# Reading a nanobody interface on ParE

The surface this nanobody covers is mostly helical, with a short stretch of strand alongside, and it mixes charged side chains with hydrophobic patches. It belongs to the plasmid stabilization protein ParE from Caulobacteraceae. Every structure and outcome here comes from computation, not from laboratory measurement.

Target sequence: MRRLEIARKARRDIDHLLWESQKLHGPRAAERYQRLISVAFSDLRSDPACPTSRPGEIGDLRLYALRVPARRLKGADRVSAPPHVVAYRFDDDRVMILRLLHEAMDLPDHLRLAASAEDGEA

Starting nanobody: QVQLQESGGGLVQAGGSLRLSCAASGTTDDINTMGWYRQAPGKEREFVATIYEVGSTYYADSVKGRFTISRDNAKNTVYLQMNSLKPEDTAVYYCAVNLLLSPEGAYWGQGTQVTVSS

Computed backbone of the complex, before any changes:
């Protein structure tokens, strides 16, 4: 299993995300969201090229939506409709977590790049 | 396995102060979240305060302005400074931590008794 490395910006993203979840939805919700993030990181360590992740359209960046592992969390562990995406890259030795982004706020640049790439590439 | 060692509990008069400490050991993984919970006799365990790795904090309404959570990441230790204590703060206080790289959930301390007399 590859090592997991977490960039400082990603650590700040996680900090703010969990704080906001606790503020808006209470400590149980924040705890569930934290577990979801840990499950997502475990998934990426096991298979960083998994079919449920996708290229991020910038270099070797990839995107893994938290709604993917959320489908496996049930009952007391359930997280409803998580809106965040893990931006990461990997090599043979490690998975590098770069950001955790809200899909509504940070995807416009990726959507513009995706549209340009589809026009020009096979 | 993660081990949590709590200290600083005791008996104090109303209006007094106590400082709780909880040191985590047995892991080299980053501790993402550290927090305090409490349980009074006959009641469910309730949230007190959380501090996140980069320093964001959140407090239960019942303790805001009186309690301060802090952490020393070099020592993997979380603190709870409890000022202006009231008899209703009487409870067993539990430390809890989450490891960012472990999906198994929170690790809990054994608890330390805080008793606030009138």
């Amino acid at each position: 299993m590859r090592r997991l490395e977490i960039a400082r910006k990603a650590r700040r993203d996680i900090d703010h995300l969990l704080w906001e979840s606790q503020k808006l939805h209470g400590p149980r919700a924040a705890e569930r969201y934290q577990r979801l993030i840990s499950v997502a990181f475990s998934d990426l360590r096991s298979d960083p090229a998994c079919p449920t992740s996708r290229p991020g359209e910038i270099g070797d960046l990839r995107l893994y939506a938290l709604r993917v592992p959320a489908r496996r969390l049930k009952g007391a562990d359930r997280v409803s409709a998580p809106p965040h995406v893990v931006a990461y890259r990997f090599d043979d030795d490690r998975v590098m977590i770069l950001r955790l982004l809200h899909e509504a706020m940070d995807l416009p640049d990726h959507l513009r790049l995706a549209a340009s790439a589809e026009d020009g590439e096979a | 396995q993660v081990q949590l060692q709590e200290s600083g509990g005791g008996l104090v008069q109303a209006g007094g102060s106590l400082r709780l400490s909880c040191a985590a050991s047995g892991t080299t993984d980053d501790i993402n979240t550290m927090g305090w919970y409490r349980q009074a006799p006959g009641k469910e365990r309730e949230f007190v305060a959380t501090i996140y790795e980069v320093g964001s904090t959140y407090y239960a309404d019942s303790v805001k302005g009186r309690f301060t959570i802090s952490r020393d990441n070099a020592k993997n230790t979380v603190y709870l400074q409890m000022n202006s204590l009231k008899p209703e703060d009487t409870a067993v206080y539990y430390c809890a931590v989450n490891l960012l790289l472990s999906p198994e959930g929170a690790y809990w301390g054994q608890g330390t008794q805080v008793t606030v007399s009138s």

Numbering is sequential along each chain, with no antibody scheme applied. Substitutions are always in the binder, and each candidate is built on and compared with the working design, the best one so far.

## D30→Y

How does D30→Y fare against the starting design? It is predicted to fare about equally. This CDR1 position gives up a salt bridge with target R11 and packs against target I6 instead. The exchange may roughly balance, and D30 stays.

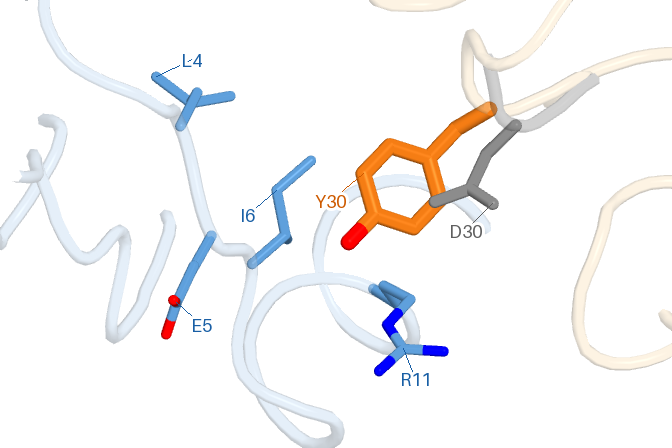
D30→Y near target I6 and R11, with the old side chain gray, the new one orange and the target's residues blue. Throughout, dashed lines are the polar contacts of just the one model drawn; the text counts only contacts that most of the models share.

## T57→R

Would dropping T57→R mean missing a better binder? No, it is expected to bind about the same. Both residues hydrogen-bond to target W19 through the CDR2 backbone, which probably explains why the side chain matters little.

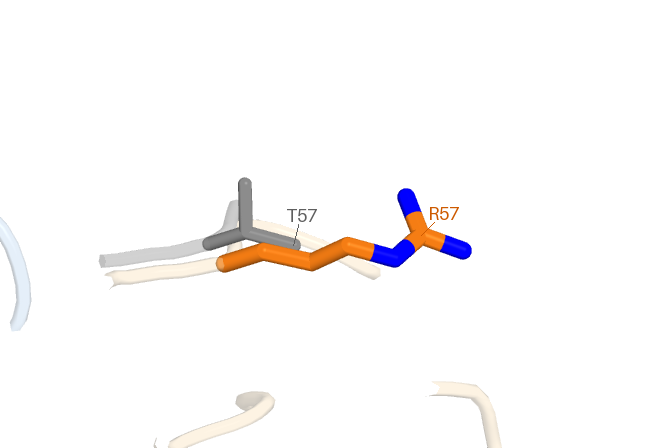
T57→R, with no target residue close enough to be drawn.

## Y58→I/N98→V/L99→I

Does Y58→I/N98→V/L99→I leave binding unchanged? No, predicted binding goes down. In CDR2, I58 still lies against target W19, Q22 and K23. In CDR3, V98 still meets target Q34, and position 99 remains marginal. Nearby, however, binder L100 and P103 lose their packing on target I6 and V39. The new β-branched side chains may reshape CDR3, but no single substitution can be blamed.

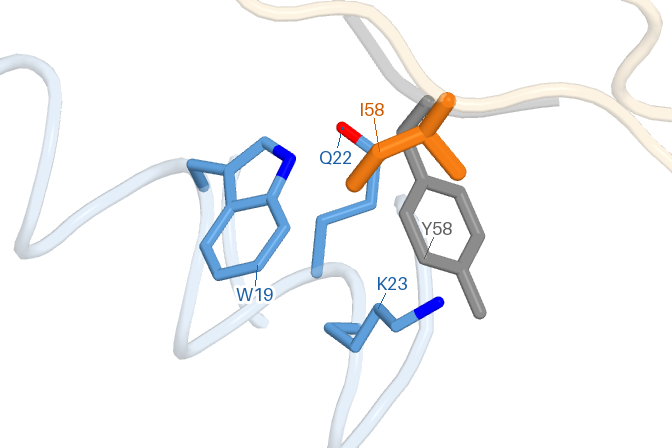
Y58→I beside target W19, Q22 and K23.

## S56→K

How does S56→K compare with the working design? Its modelled binding is about equal. The CDR2 serine's hydrogen bond to target D15 disappears, while the longer lysine keeps contact with target W19 and reaches H16. That bond seems replaceable, though the swap brings no advantage.

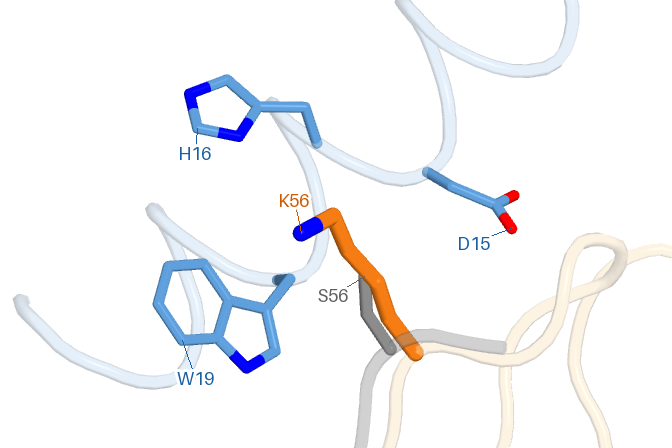
S56→K beside target D15, H16 and W19.

## N98→Q

Would passing over N98→Q mean missing a better binder? Yes, it is predicted to bind better. Asparagine at this CDR3 position only packs against target Q34. Glutamine keeps that contact, packs on target E31 and hydrogen-bonds to its backbone. One extra methylene plausibly brings the amide within reach of the helix. Q98 joins the working design.

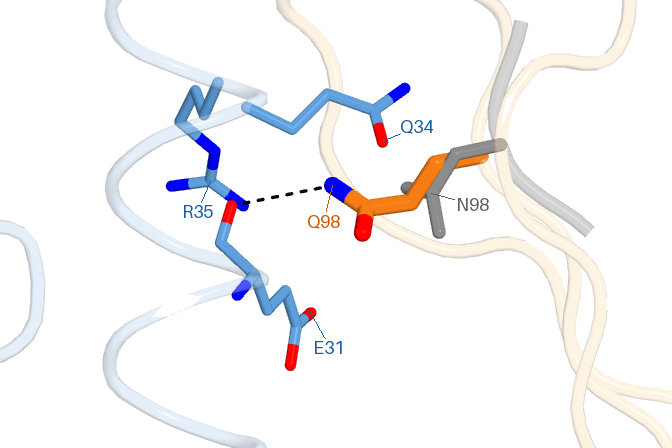
N98→Q beside target E31, Q34 and R35.

## T33→L

Is binding unaffected by T33→L? No, computed binding falls sharply. The CDR1 threonine hydrogen-bonds to target Q34, whereas leucine has no hydroxyl and hardly reaches that residue. Binder G55 and S56 also lose hydrogen bonds to target D15. A small polar side chain here likely helps seat the neighboring loop too, and T33 stays.

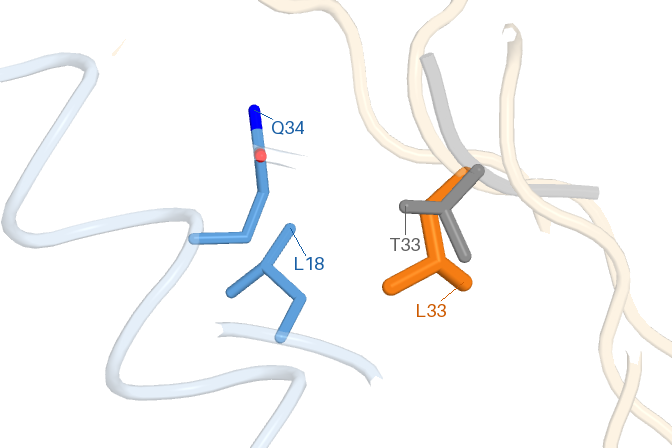
T33→L beside target L18 and Q34.

## V54→R/S102→G/A106→I

How does V54→R/S102→G/A106→I fare? It is predicted to fare worse. In CDR2, R54 keeps the backbone bond to target D15, but replaces valine's packing on target R12 with a close approach of positive charges. In CDR3, G102 loses a faint contact with target S38, and I106 gains packing on target E31. Repulsion is a plausible cause, though a more flexible CDR3 could contribute.

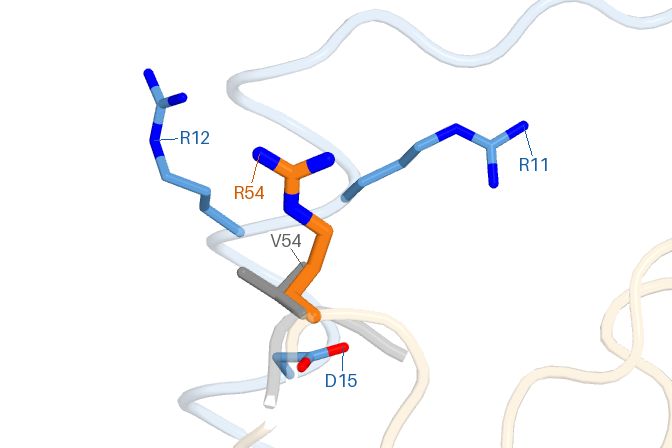
V54→R beside target R11, R12 and D15.

## N32→P/Y52→N/L101→Y

Would discarding N32→P/Y52→N/L101→Y cost a better binder? No, predicted binding declines steeply, and the nanobody takes a different pose. Previously, binder N32 bonds to target Q34, binder L101 rests on target L4, and binder Y52 spans target D15, L18, W19 and Q22. Their replacements meet other target residues: P32 lies on L61, N52 bonds to D60, and Y101 contacts the target's own L101 and M105. Losing the well-connected Y52 ring is a likely factor, but it is not tested alone.

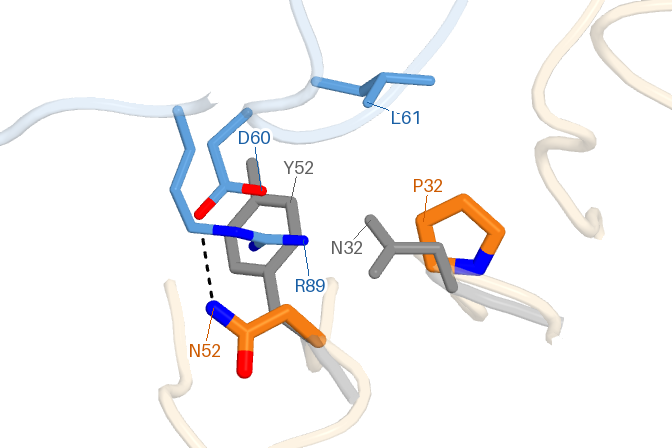
Y52→N and N32→P near target D60, L61 and R89, with the old binder laid onto the new pose.

## V54→L/L100→Y/A106→K

Does V54→L/L100→Y/A106→K leave binding where it is? No, predicted binding goes up. L54 preserves valine's contacts with target R11, R12 and D15. In CDR3, Y100 keeps target I6 and the backbone bond to target S38, while trading F41 for R11 and I14. K106 turns a glancing contact with target E31 into packing and a salt bridge. Charge pairing and the larger ring may both help, and all three substitutions are carried forward.

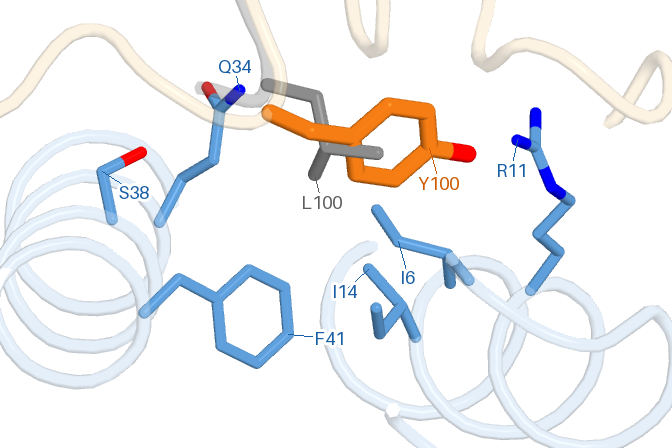
L100→Y among target I6, R11, I14, Q34, S38 and F41.

## L99→N/E104→Q

How does L99→N/E104→Q measure up to the working design? Its computed binding is worse. Position 99 keeps its backbone bond to target S38, and position 104 only brushes target R35 either way. Neutralizing E104 might weaken a longer-range attraction to that arginine, or asparagine might support CDR3 poorly. The direct contacts do not explain the decline.

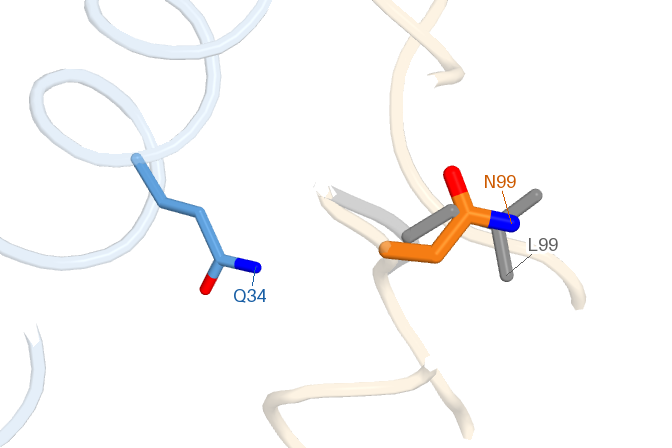
L99→N near target Q34.

## G55→L/L99→N/S102→G

Would setting aside G55→L/L99→N/S102→G lose a better binder? No, it is expected to bind far worse. Positions 55 and 102 stay on the fringes of target D15 and S38, and N99 even adds a backbone bond to target Q34. Elsewhere, binder Y100 leaves target R11, and binder E53 comes close to the similarly charged target D15. Altered loop shape is possible, but the cause is unclear.

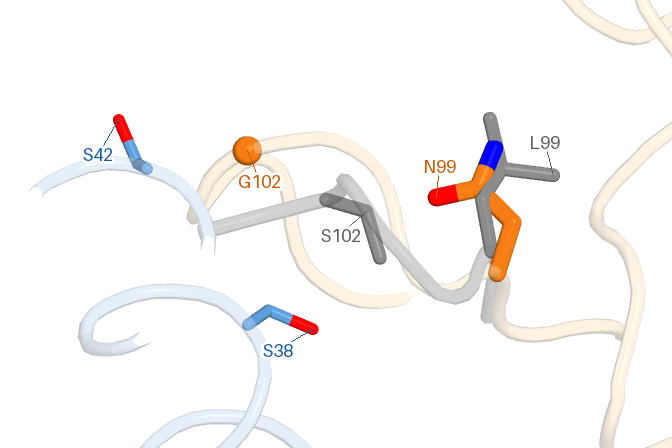
L99→N and S102→G near target S38 and S42.

## L99→T

Does binding hold steady with L99→T? Yes, it is essentially unchanged in the prediction. The backbone bond to target S38 survives, although binder L101 loses contact with target S42. Polarity alone at position 99 therefore seems unlikely to explain the declines with asparagine. L99 stays.

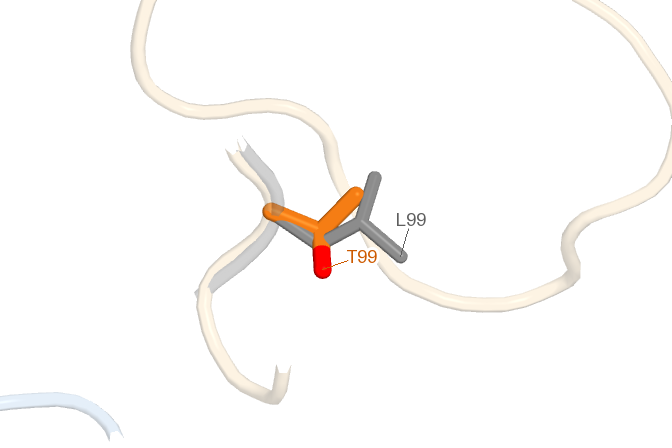
L99→T, with no target residue near enough to appear.

## D30→K/L54→W/Y100→L

How does D30→K/L54→W/Y100→L fare? It is modelled to fare worse. K30 replaces the salt bridge to target R11 with a like-charge encounter. W54 extends its packing to target R8, while L100 loses tyrosine's contact with target R11 and meets Q34. Since D30→Y removes the same bridge without penalty, added repulsion or the other substitutions are likelier causes than the missing bridge.

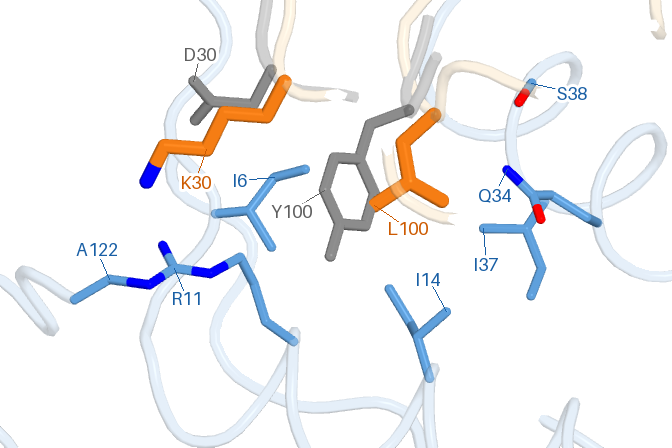
Y100→L and D30→K near target I6, R11, I14, Q34 and S38.

## G55→Y

Would leaving out G55→Y mean missing a better binder? No, predicted binding is about the same. Like glycine, tyrosine only grazes target D15. This CDR2 position apparently has room for a large side chain, so bulk alone is a poor explanation for the earlier candidate containing G55→L. Glycine stays.

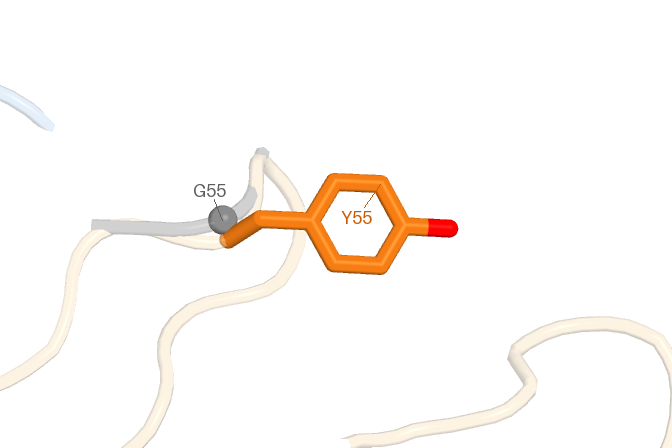
G55→Y, with no target residue within drawing range.

## N32→L/E53→Y

Does N32→L/E53→Y leave binding unchanged? No, predicted binding rises. In CDR1, position 32 shifts from target Q34 to the hydrophobic I14 and L18, natural partners for leucine. In CDR2, Y53 exchanges a salt bridge with target R11 for packing against it, and its backbone bonds to target D15. It also removes a negative charge that approaches D15 in several poorer candidates. Either substitution could drive the gain, and both are carried forward.

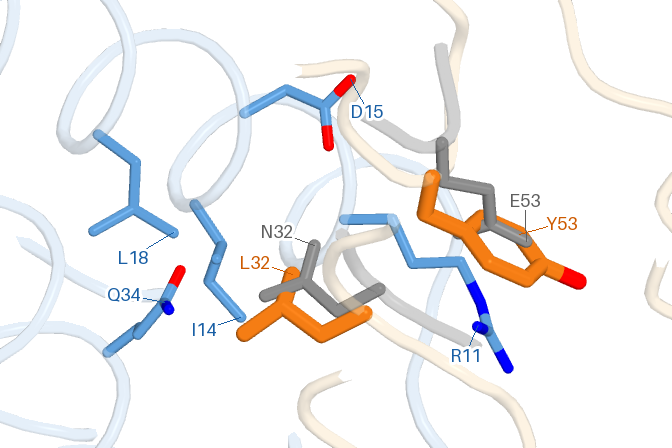
N32→L and E53→Y among target R11, I14, D15, L18 and Q34.

## L54→K/Y58→H/P103→E

How does L54→K/Y58→H/P103→E compare with the working design? It is predicted to fare far worse. K54 puts positive charge near target R8 and R12. E103 loses the CDR3 proline's backbone bond to target R35 and its packing on V39 and S42. H58 gains hydrogen bonds to target W19, but binder T33 loses its hold on target Q34. Repulsion and the loss of proline's rigid fit could both contribute.

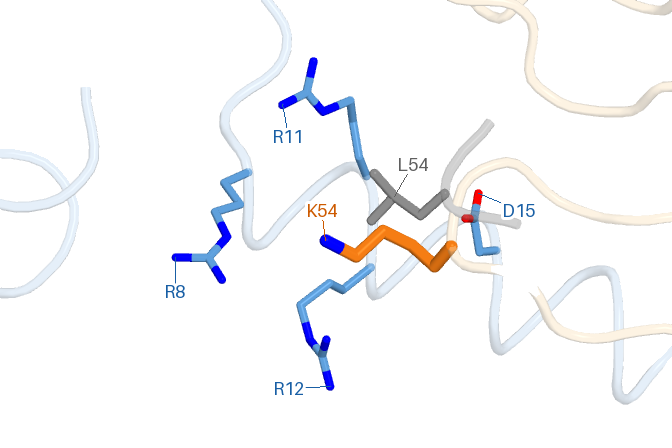
L54→K beside target R8, R11, R12 and D15.

## The resulting design

The best design overall carries N32→L/E53→Y/V54→L/N98→Q/L100→Y/A106→K. It is predicted to bind far better than the starting nanobody, with a confidently modelled interface.

Final nanobody: QVQLQESGGGLVQAGGSLRLSCAASGTTDDILTMGWYRQAPGKEREFVATIYYLGSTYYADSVKGRFTISRDNAKNTVYLQMNSLKPEDTAVYYCAVQLYLSPEGKYWGQGTQVTVSS

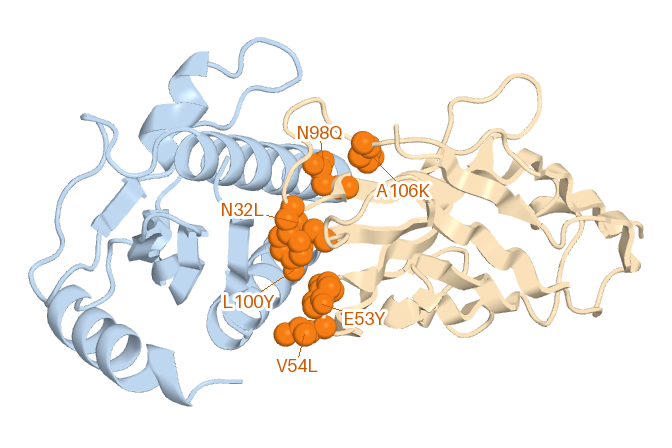
The whole final complex, with the target pale blue, the binder pale orange and the side chains that differ from the start as orange spheres.

## What this target wants

Along the target helix running from R11 to K23, the predictions favor uncharged packing residues: binder L32 on I14 and L18, Y52 across D15 to Q22, Y53 on R11, and L54 on R11, R12 and D15. Toward the strand, they favor binder Y100 and L101 covering target L4, I6 and F41, with binder P103 against target V39 and S42.

Around target E31 and Q34, they favor polar partners: a small hydroxyl-bearing residue at binder position 33, glutamine at 98 and lysine at 106. Only T33 and Q98 have support from single substitutions, and Q98's bond to the E31 backbone is absent from the final model, so its explanation remains tentative. Binder positions 55, 56, 57 and 99 each tolerate a quite different side chain without gain.

The clearest thing to avoid is leucine in place of T33. On evidence from combined substitutions, the predictions also disfavor positive charge at binder positions 30 and 54, which face the target's arginines, as well as asparagine at 99, glycine at 102 and the replacement of Y52 or P103.